# Mutations in a minibinder against a SPOR domain-containing protein

The target is a SPOR domain-containing protein.

Target sequence: MPAATKVAAENTKTKPAAKNAKTKLADADEPKSKGKKKKNPKATYAIQVGAFKDKSLASDWVKKMQSRFGEHLTDSTTQIAKNDNGWYRTRFATLTKEQAAAACKSISAKHLDCMVIKPEA

Starting binder sequence: SDDDDDDEAYMREMEQFLEAKQKRMKRIEEPKSEEARAERRKEFEEFWEVFDRYDEMMDERERKKKKKKN

Co-folded model of the target and the binder:
């Protein structure tokens, strides 16, 4: 009878923290705010390395990309966002134009999909 | 025309596999059963094993071509 309460124990205390990893990690961003913008005001580009119907697959794809192309993605911000058609777009944001172009060149040379995402579109 | 032709053909097959599989995996929907989940994981792992093998062969071929052969 009392076993029905275990569901509430796992509700949100561990999950919600993951969705704000960029603001909570502290190692990536300190609330210094006194300096300039964090780093590179030109880092407004992204690359899109996939679009998947399964969010779990999109996450796994991102991990594989980071492992194999980390030299291009170290400073990037990972984004997985569902569009209106139900596709989870997998992107690495916070790249300069040159960084995005170099990353996609390396990725495409190895027969993986990649496209540069401009800041405005 | 010799042993290099076999490697070239093998690598072309891997390229085709990587490109085709990428397109199929994009359309895979959330698995509805344990068997479907295991199948997807197997397919995903196989893709990256082929990729890593392809990448290794590319690097080795680059090293051999970089300098004059024997």
């Amino acid at each position: 009878m009392p076993a029905a309460t275990k569901v509430a124990a796992e509700n949100t205390k561990t999950k919600p923290a993951a969705k704000n990893a960029k603001t909570k990690l502290a190692d990536a961003d300190e609330p210094k705010s006194k300096g300039k913008k964090k780093k590179n005001p030109k880092a407004t580009y992204a690359i899109q390395v996939g679009a998947f119907k399964d969010k779990s697959l999109a996450s796994d794809w991102v991990k594989k990309m980071q492992s194999r192309f980390g030299e291009h993605l170290t400073d990037s911000t990972t984004q997985i966002a569902k569009n209106d058609n139900g596709w989870y777009r997998t992107r690495f944001a916070t790249l300069t134009k040159e960084q995005a172009a170099a990353a996609c060149k390396s990725i495409s040379a190895k027969h993986l999909d990649c496209m540069v995402i401009k800041p405005e579109a | 025309s010799d042993d290099d032709d076999d490697d070239e053909a093998y690598m072309r097959e891997m390229e085709q596999f990587l490109e085709a599989k990428q397109k199929r995996m994009k359309r895979i929907e959330e698995p509805k059963s344990e068997e479907a989940r295991a199948e997807r994981r197997k397919e995903f792992e196989e893709f990256w094993e082929v990729f890593d093998r392809y990448d290794e062969m590319m690097d080795e071929r680059e090293r051999k071509k970089k300098k004059k052969k024997n």

All structures and binding outcomes described here come from prediction, and none has been measured.

## Asp52Tyr

Against the starting design, which is the first incumbent, Asp52Tyr is predicted to bind far more weakly. Asp52, in the binder's second helix, forms a salt bridge with target Arg68. Tyrosine removes that charge and adds bulk, a plausible cause, but the variant cannot be placed reliably on the target, so its contacts are unknown. Asp52 stays.

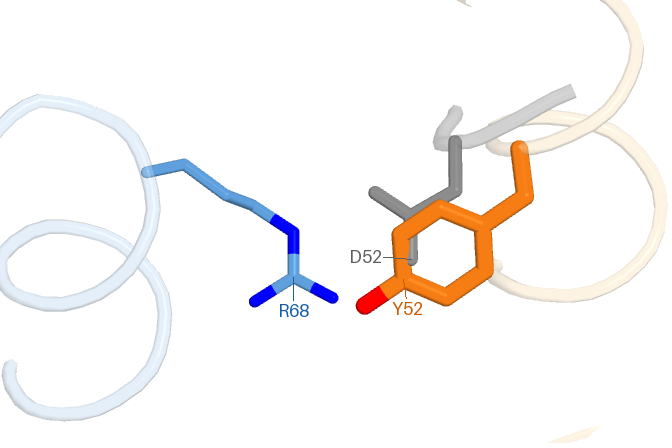
Asp52Tyr beside target Arg68, with the variant laid onto the earlier pose (old side chain gray, new orange, target residues blue). Here and below, any dashes link polar atoms that lie close in one sampled model; only those that persist from model to model count as bonds in the text.

## Lys26Met

The predicted result of Lys26Met is improved binding. Lys26, in the binder's first helix, lies against target Phe52 and Trp87 and pairs with target Asp113. Methionine gives up the salt bridge and the tryptophan contact, settling against target Gly50, Ala51, Phe52 and Asp113 while keeping the backbone hydrogen bond to target Lys53. Binder Glu19 also gains packing against target His111. A flexible nonpolar chain appears to suit this largely uncharged patch better than lysine. This design becomes the incumbent.

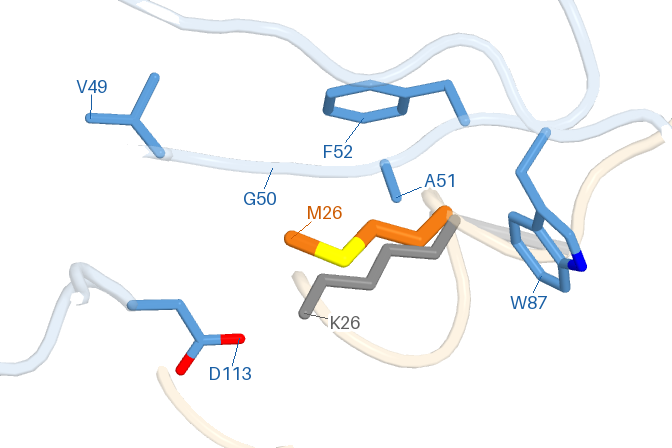
Lys26Met among target Val49, Gly50, Ala51, Phe52, Trp87 and Asp113.

## Phe51Tyr

The model indicates that Phe51Tyr weakens the interface. Binder Phe51, in the second helix, sits among target Arg68, Phe69, Lys110 and Leu112. Tyrosine hydrogen bonds to the backbone of target Lys110 but loses packing against that residue and target Phe69. Binder Glu19 and Gln22 also lose their hydrogen bonds to target His111, suggesting that accommodating the hydroxyl disturbs the wider fit. Phe51 is retained.

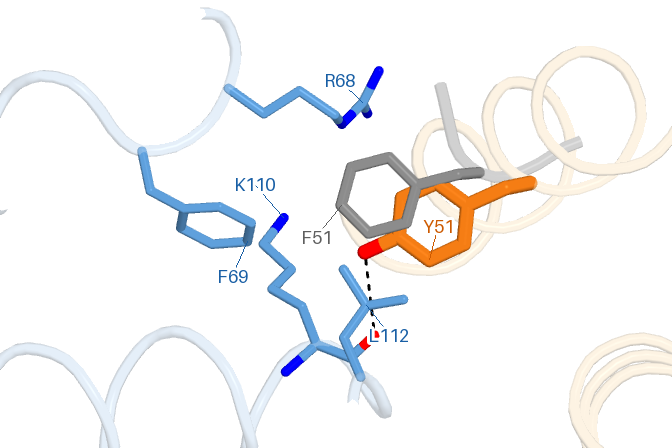
Phe51Tyr with target Arg68, Phe69, Lys110 and Leu112.

## Glu15Arg+Glu19Asn+Arg40Pro

Relative to the incumbent, Glu15Arg+Glu19Asn+Arg40Pro is expected to bind much more weakly. Both first-helix glutamates hydrogen bond to target His111, whereas Arg15 merely rests against it and Asn19 makes no lasting contact. In the second helix, Pro40 still touches target Leu57 but lacks arginine's salt bridge to target Asp54. Lost hydrogen bonds and proline's tendency to disrupt helices could both contribute, though their effects cannot be separated. None of the mutations is kept.

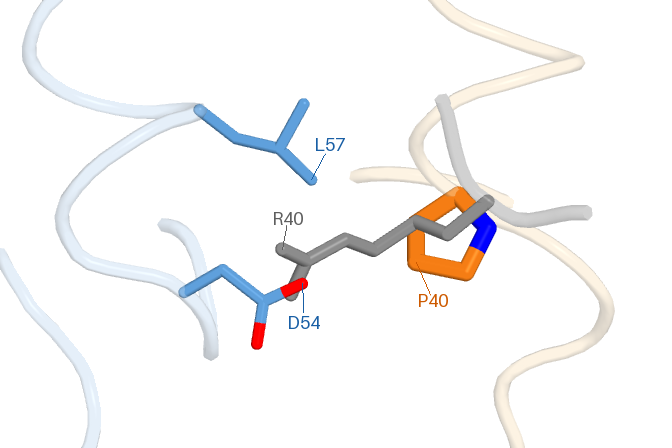
Arg40Pro near target Asp54 and Leu57, with the old binder laid onto the new pose.

## Glu15Asp+Glu30Gln+Met58Phe

For Glu15Asp+Glu30Gln+Met58Phe, the computed outcome is far poorer binding. Binder Asp15 preserves the hydrogen bond and packing with target His111. Gln30 in the loop and Phe58 in the second helix make fuller contact than their predecessors with target Asp54 and Lys110, respectively. The visible cost is that binder Glu19 disengages from target His111, which may not explain so large a decline. No single mutation can be blamed, and the incumbent stands.

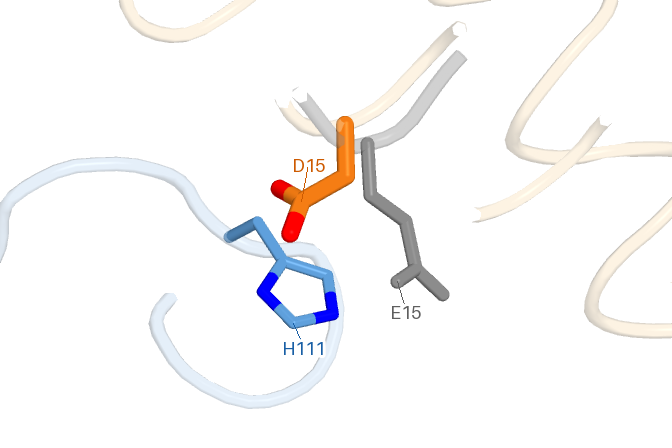
Glu15Asp beside target His111.

## Glu56Arg

In the model, Glu56Arg leaves the interface about as strong as before. Neither side chain at this second-helix position makes persistent contact with the target, which probably explains why the charge reversal is tolerated. It is not carried forward.

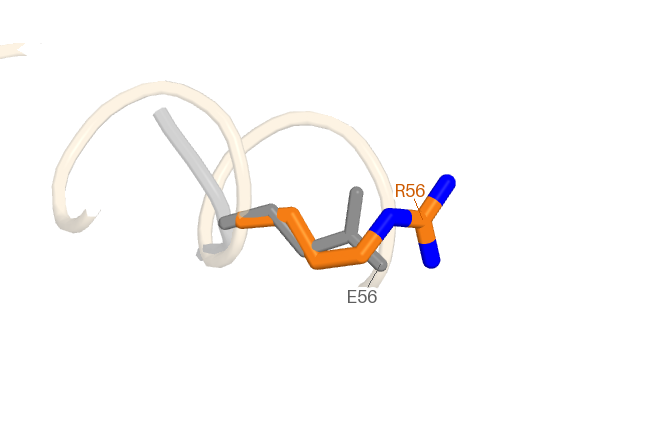
Glu56Arg, with no target residue close enough to be drawn.

## Phe47Tyr

Compared with the incumbent, Phe47Tyr is predicted to bind more weakly. Binder Phe47, in the second helix, spans target Trp61 and Leu112, while tyrosine touches only the tryptophan. Binder Gln22 also loses its contact with target Leu112 and its hydrogen bond to the backbone of target His111. The hydroxyl gains no bonding partner on the target and seems ill suited to this hydrophobic surface. Phe47 stays.

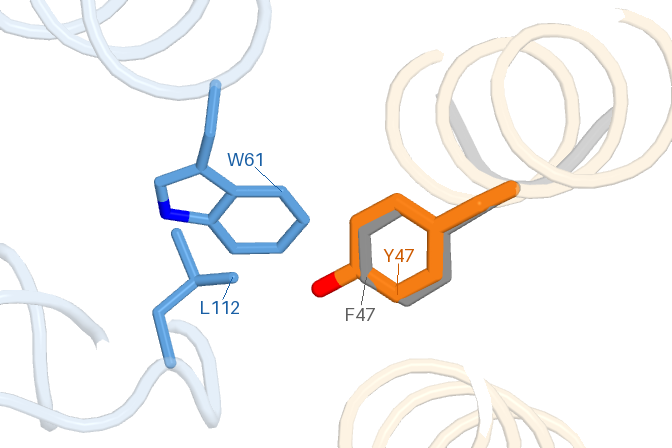
Phe47Tyr with target Trp61 and Leu112.

## Asp55Tyr

The prediction for Asp55Tyr is poorer binding. In the binder's second helix, Asp55 lies against target Lys110 and forms a salt bridge with it. Tyrosine stays in contact but exchanges the charge pair for a hydrogen bond to the lysine's backbone. Binder Met25, Phe47 and Phe51 lose contact with target Trp61, Leu112 and Phe69, respectively, so the ring may also unsettle the hydrophobic core of the interface. Asp55 is retained.

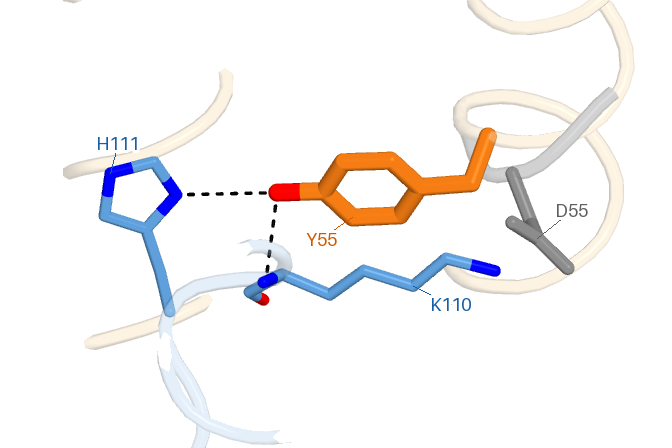
Asp55Tyr beside target Lys110 and His111.

## Glu45Tyr+Phe47Met+Phe51Trp

Modelling indicates that Glu45Tyr+Phe47Met+Phe51Trp, all in the second helix, weakens the interface. Tyr45 replaces a salt bridge to target Lys64 with simple packing, and Met47 keeps target Trp61 but loses target Leu112. Trp51 retains all of phenylalanine's partners and adds a hydrogen bond to the backbone of target Lys110. The losses apparently outweigh the gains, which include a salt bridge from binder Glu29 to target Lys53, but individual effects are unresolved. The incumbent is unchanged.

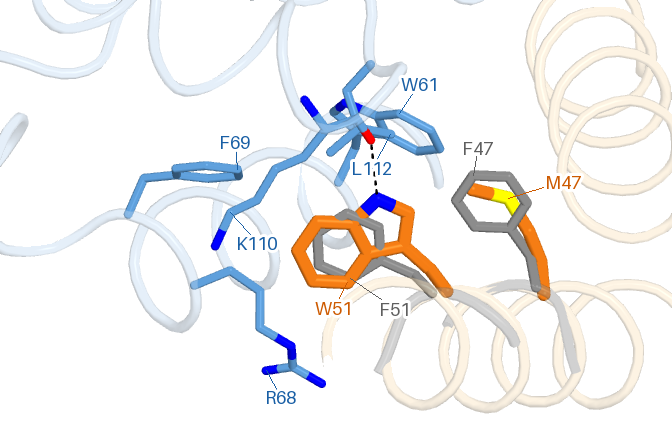
Phe51Trp and Phe47Met with target Trp61, Arg68, Phe69, Lys110 and Leu112.

## Lys23His+Ile28Ala+Arg40Met

Against the incumbent, Lys23His+Ile28Ala+Arg40Met is predicted to bind more tightly. In the first helix, Lys23 only grazes target Asp113, whereas histidine rests against it and forms a hydrogen bond. Loop residue 28 remains peripheral as alanine. Met40 keeps contact with target Leu57 but gives up the salt bridge to target Asp54.

Elsewhere, binder Arg41 gains a salt bridge to target Asp60, and binder Met26 takes over from Met25 against target Trp61. The new polar contacts plausibly help, although no one mutation can be credited. All three join Lys26Met in the new incumbent.

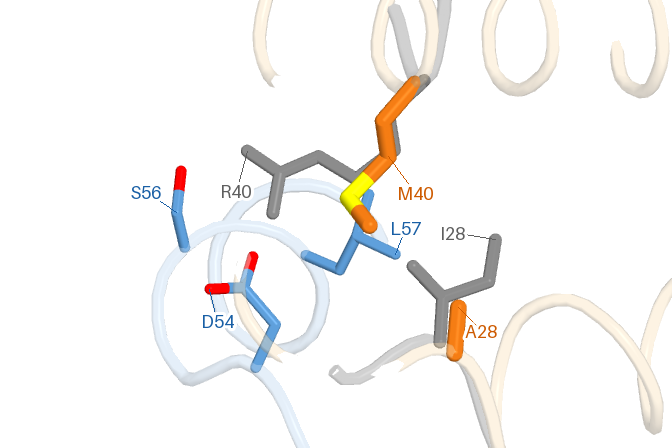
Arg40Met and Ile28Ala near target Asp54, Ser56 and Leu57.

## Glu15Leu

The computed result of Glu15Leu is poorer binding. Leucine still touches target His111 but cannot reproduce glutamate's hydrogen bond, and binder Glu19 loses its hold on the same histidine. Binder position 19 also disengages in the Arg15 and Asp15 designs, so the two glutamates may work as a pair, although those designs carry other mutations. Glu15 stays.

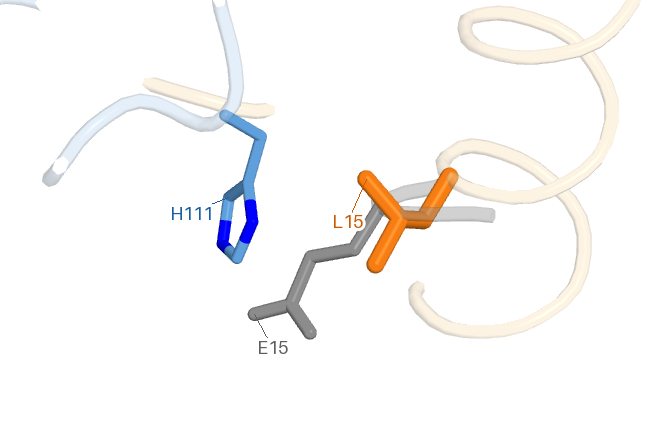
Glu15Leu beside target His111.

## Phe51Tyr on the updated incumbent

According to the model, Phe51Tyr greatly weakens the interface in this background. Tyrosine again trades packing against target Phe69 and Lys110 for a hydrogen bond to the lysine's backbone, and binder Glu19 and Gln22 again lose their bonds to target His111. The repetition supports the inference that the hydroxyl fits this site poorly. The mutation is discarded.

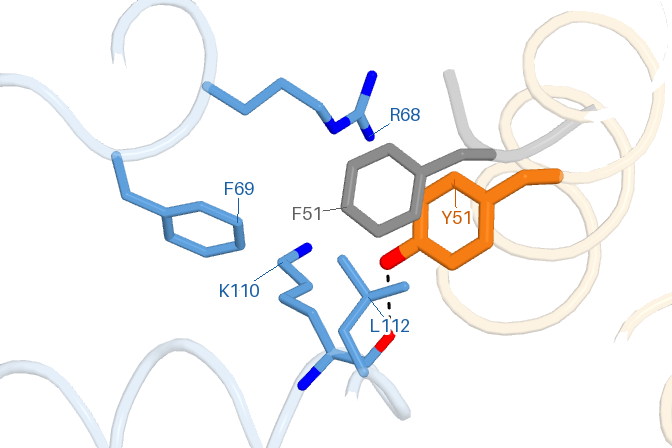
Phe51Tyr among target Arg68, Phe69, Lys110 and Leu112.

## Met25Gly

Relative to the incumbent, Met25Gly is expected to bind far more weakly. Binder Met25, in the first helix, now only brushes target Phe52, Leu57 and Trp61, and glycine is similarly marginal. However, binder Met26 loses its backbone hydrogen bond to target Lys53, and binder Phe44 shifts from target Asp60 and Lys64 toward target Phe52. Glycine may loosen the helix or remove support for neighbouring side chains. Met25 is retained.

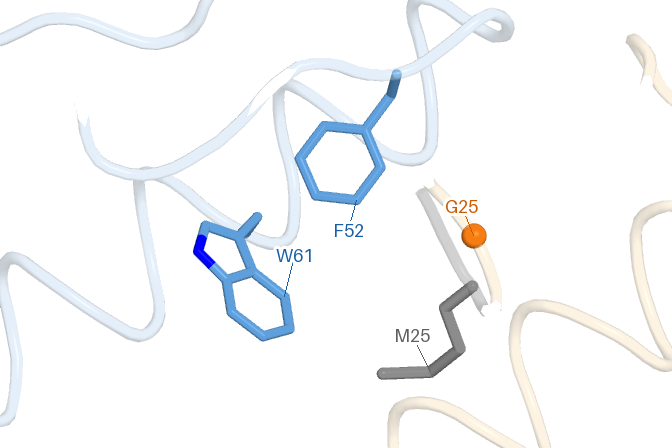
Met25Gly near target Phe52 and Trp61.

## Gln22Met+Met40Arg+Lys64Arg

For Gln22Met+Met40Arg+Lys64Arg, the prediction is poorer binding. Binder Gln22, in the first helix, touches target Trp61 and Leu112 and hydrogen bonds to the backbone of target His111 and Asp113. Methionine lies against target Phe52 and Trp61 without those bonds, and binder Glu19 and His23 lose their hydrogen bonds too. Arg40 restores the salt bridge to target Asp54, while binder residue 64 remains unengaged. The lost polar network is a likely cause, though it is not isolated here. The incumbent stands.

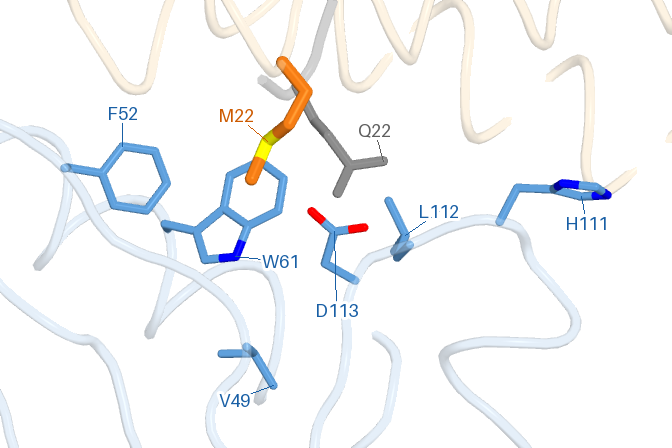
Gln22Met among target Val49, Phe52, Trp61, His111, Leu112 and Asp113.

## Gln22Arg

The model indicates that Gln22Arg greatly weakens the interface. Arginine stays against target Trp61 and forms a salt bridge with target Asp113, but forfeits glutamine's bonds to the target backbone and its contact with target Leu112. Binder His23 and Met26 also lose some packing. Together with the Met22 design, this suggests that the site needs a compact amide that can pair with the backbone. Gln22 stays.

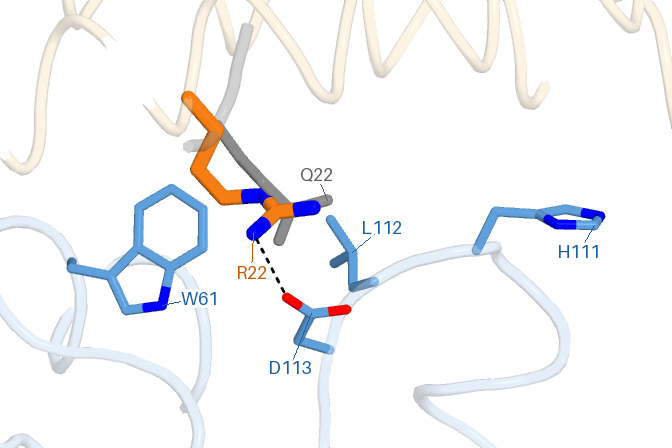
Gln22Arg with target Trp61, His111, Leu112 and Asp113.

## Arg41Lys

With Arg41Lys, predicted binding is essentially unaffected. Either residue reaches from the binder's second helix to form a salt bridge with target Asp60, so the shape of the positive group appears to matter little. The incumbent keeps Arg41.

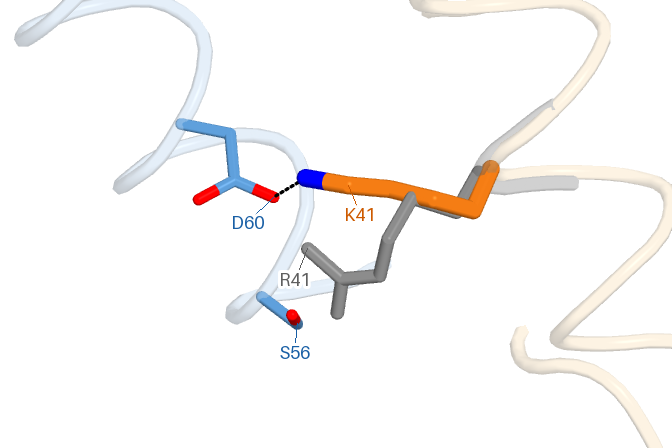
Arg41Lys near target Ser56 and Asp60.

## Glu30Tyr

In the model, Glu30Tyr severely weakens the interface. Glu30, in the binder's loop, lies close to the similarly charged target Asp54, and tyrosine replaces this apparent repulsion with packing. These contacts do not explain the decline. The design containing Gln30 also fares much worse, although other mutations accompany it. Glu30 is retained.

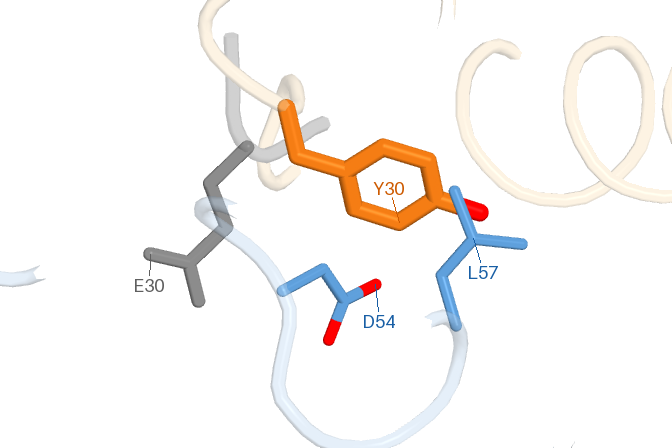
Glu30Tyr near target Asp54 and Leu57, with the old binder laid onto the new pose.

## Lys23His+Lys26Met+Ile28Ala+Arg40Met

The best design overall carries Lys23His+Lys26Met+Ile28Ala+Arg40Met. Its interface is modelled with confidence, and it is predicted to bind far better than the starting design.

Final binder sequence: SDDDDDDEAYMREMEQFLEAKQHRMMRAEEPKSEEARAEMRKEFEEFWEVFDRYDEMMDERERKKKKKKN

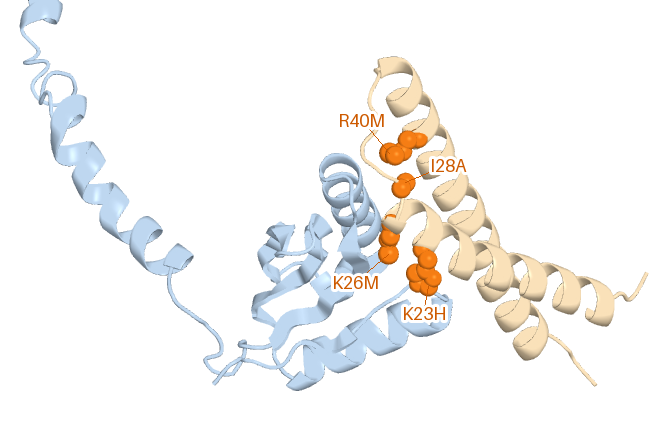
The final complex, with the target pale blue, the binder pale orange and side chains that differ from the start shown as orange spheres.

The predictions favor a hydrophobic core in which binder Phe44, Phe47, Trp48 and Phe51 cover the surface around target Leu57, Trp61, Phe69 and Leu112. Phenylalanine is preferred to tyrosine at positions 47 and 51, while the roles of Phe44 and Trp48 rest on contacts alone. Methionine at binder position 26 extends this core toward target Gly50, Ala51 and Phe52, and is the only improvement traced to a single mutation.

Around the core, they favor matched polar side chains on the binder: glutamates at 15 and 19 for target His111, glutamine at 22 for the adjacent target backbone, aspartates at 52 and 55 for target Arg68 and Lys110, and arginine or lysine at 41 for target Asp60. Binder His23, Ala28 and Met40 are supported only as a group. The predictions argue against glycine at 25, tyrosine at 30, and exchanging the polar contacts at 15, 22, 52 or 55 for bulk or hydrophobicity.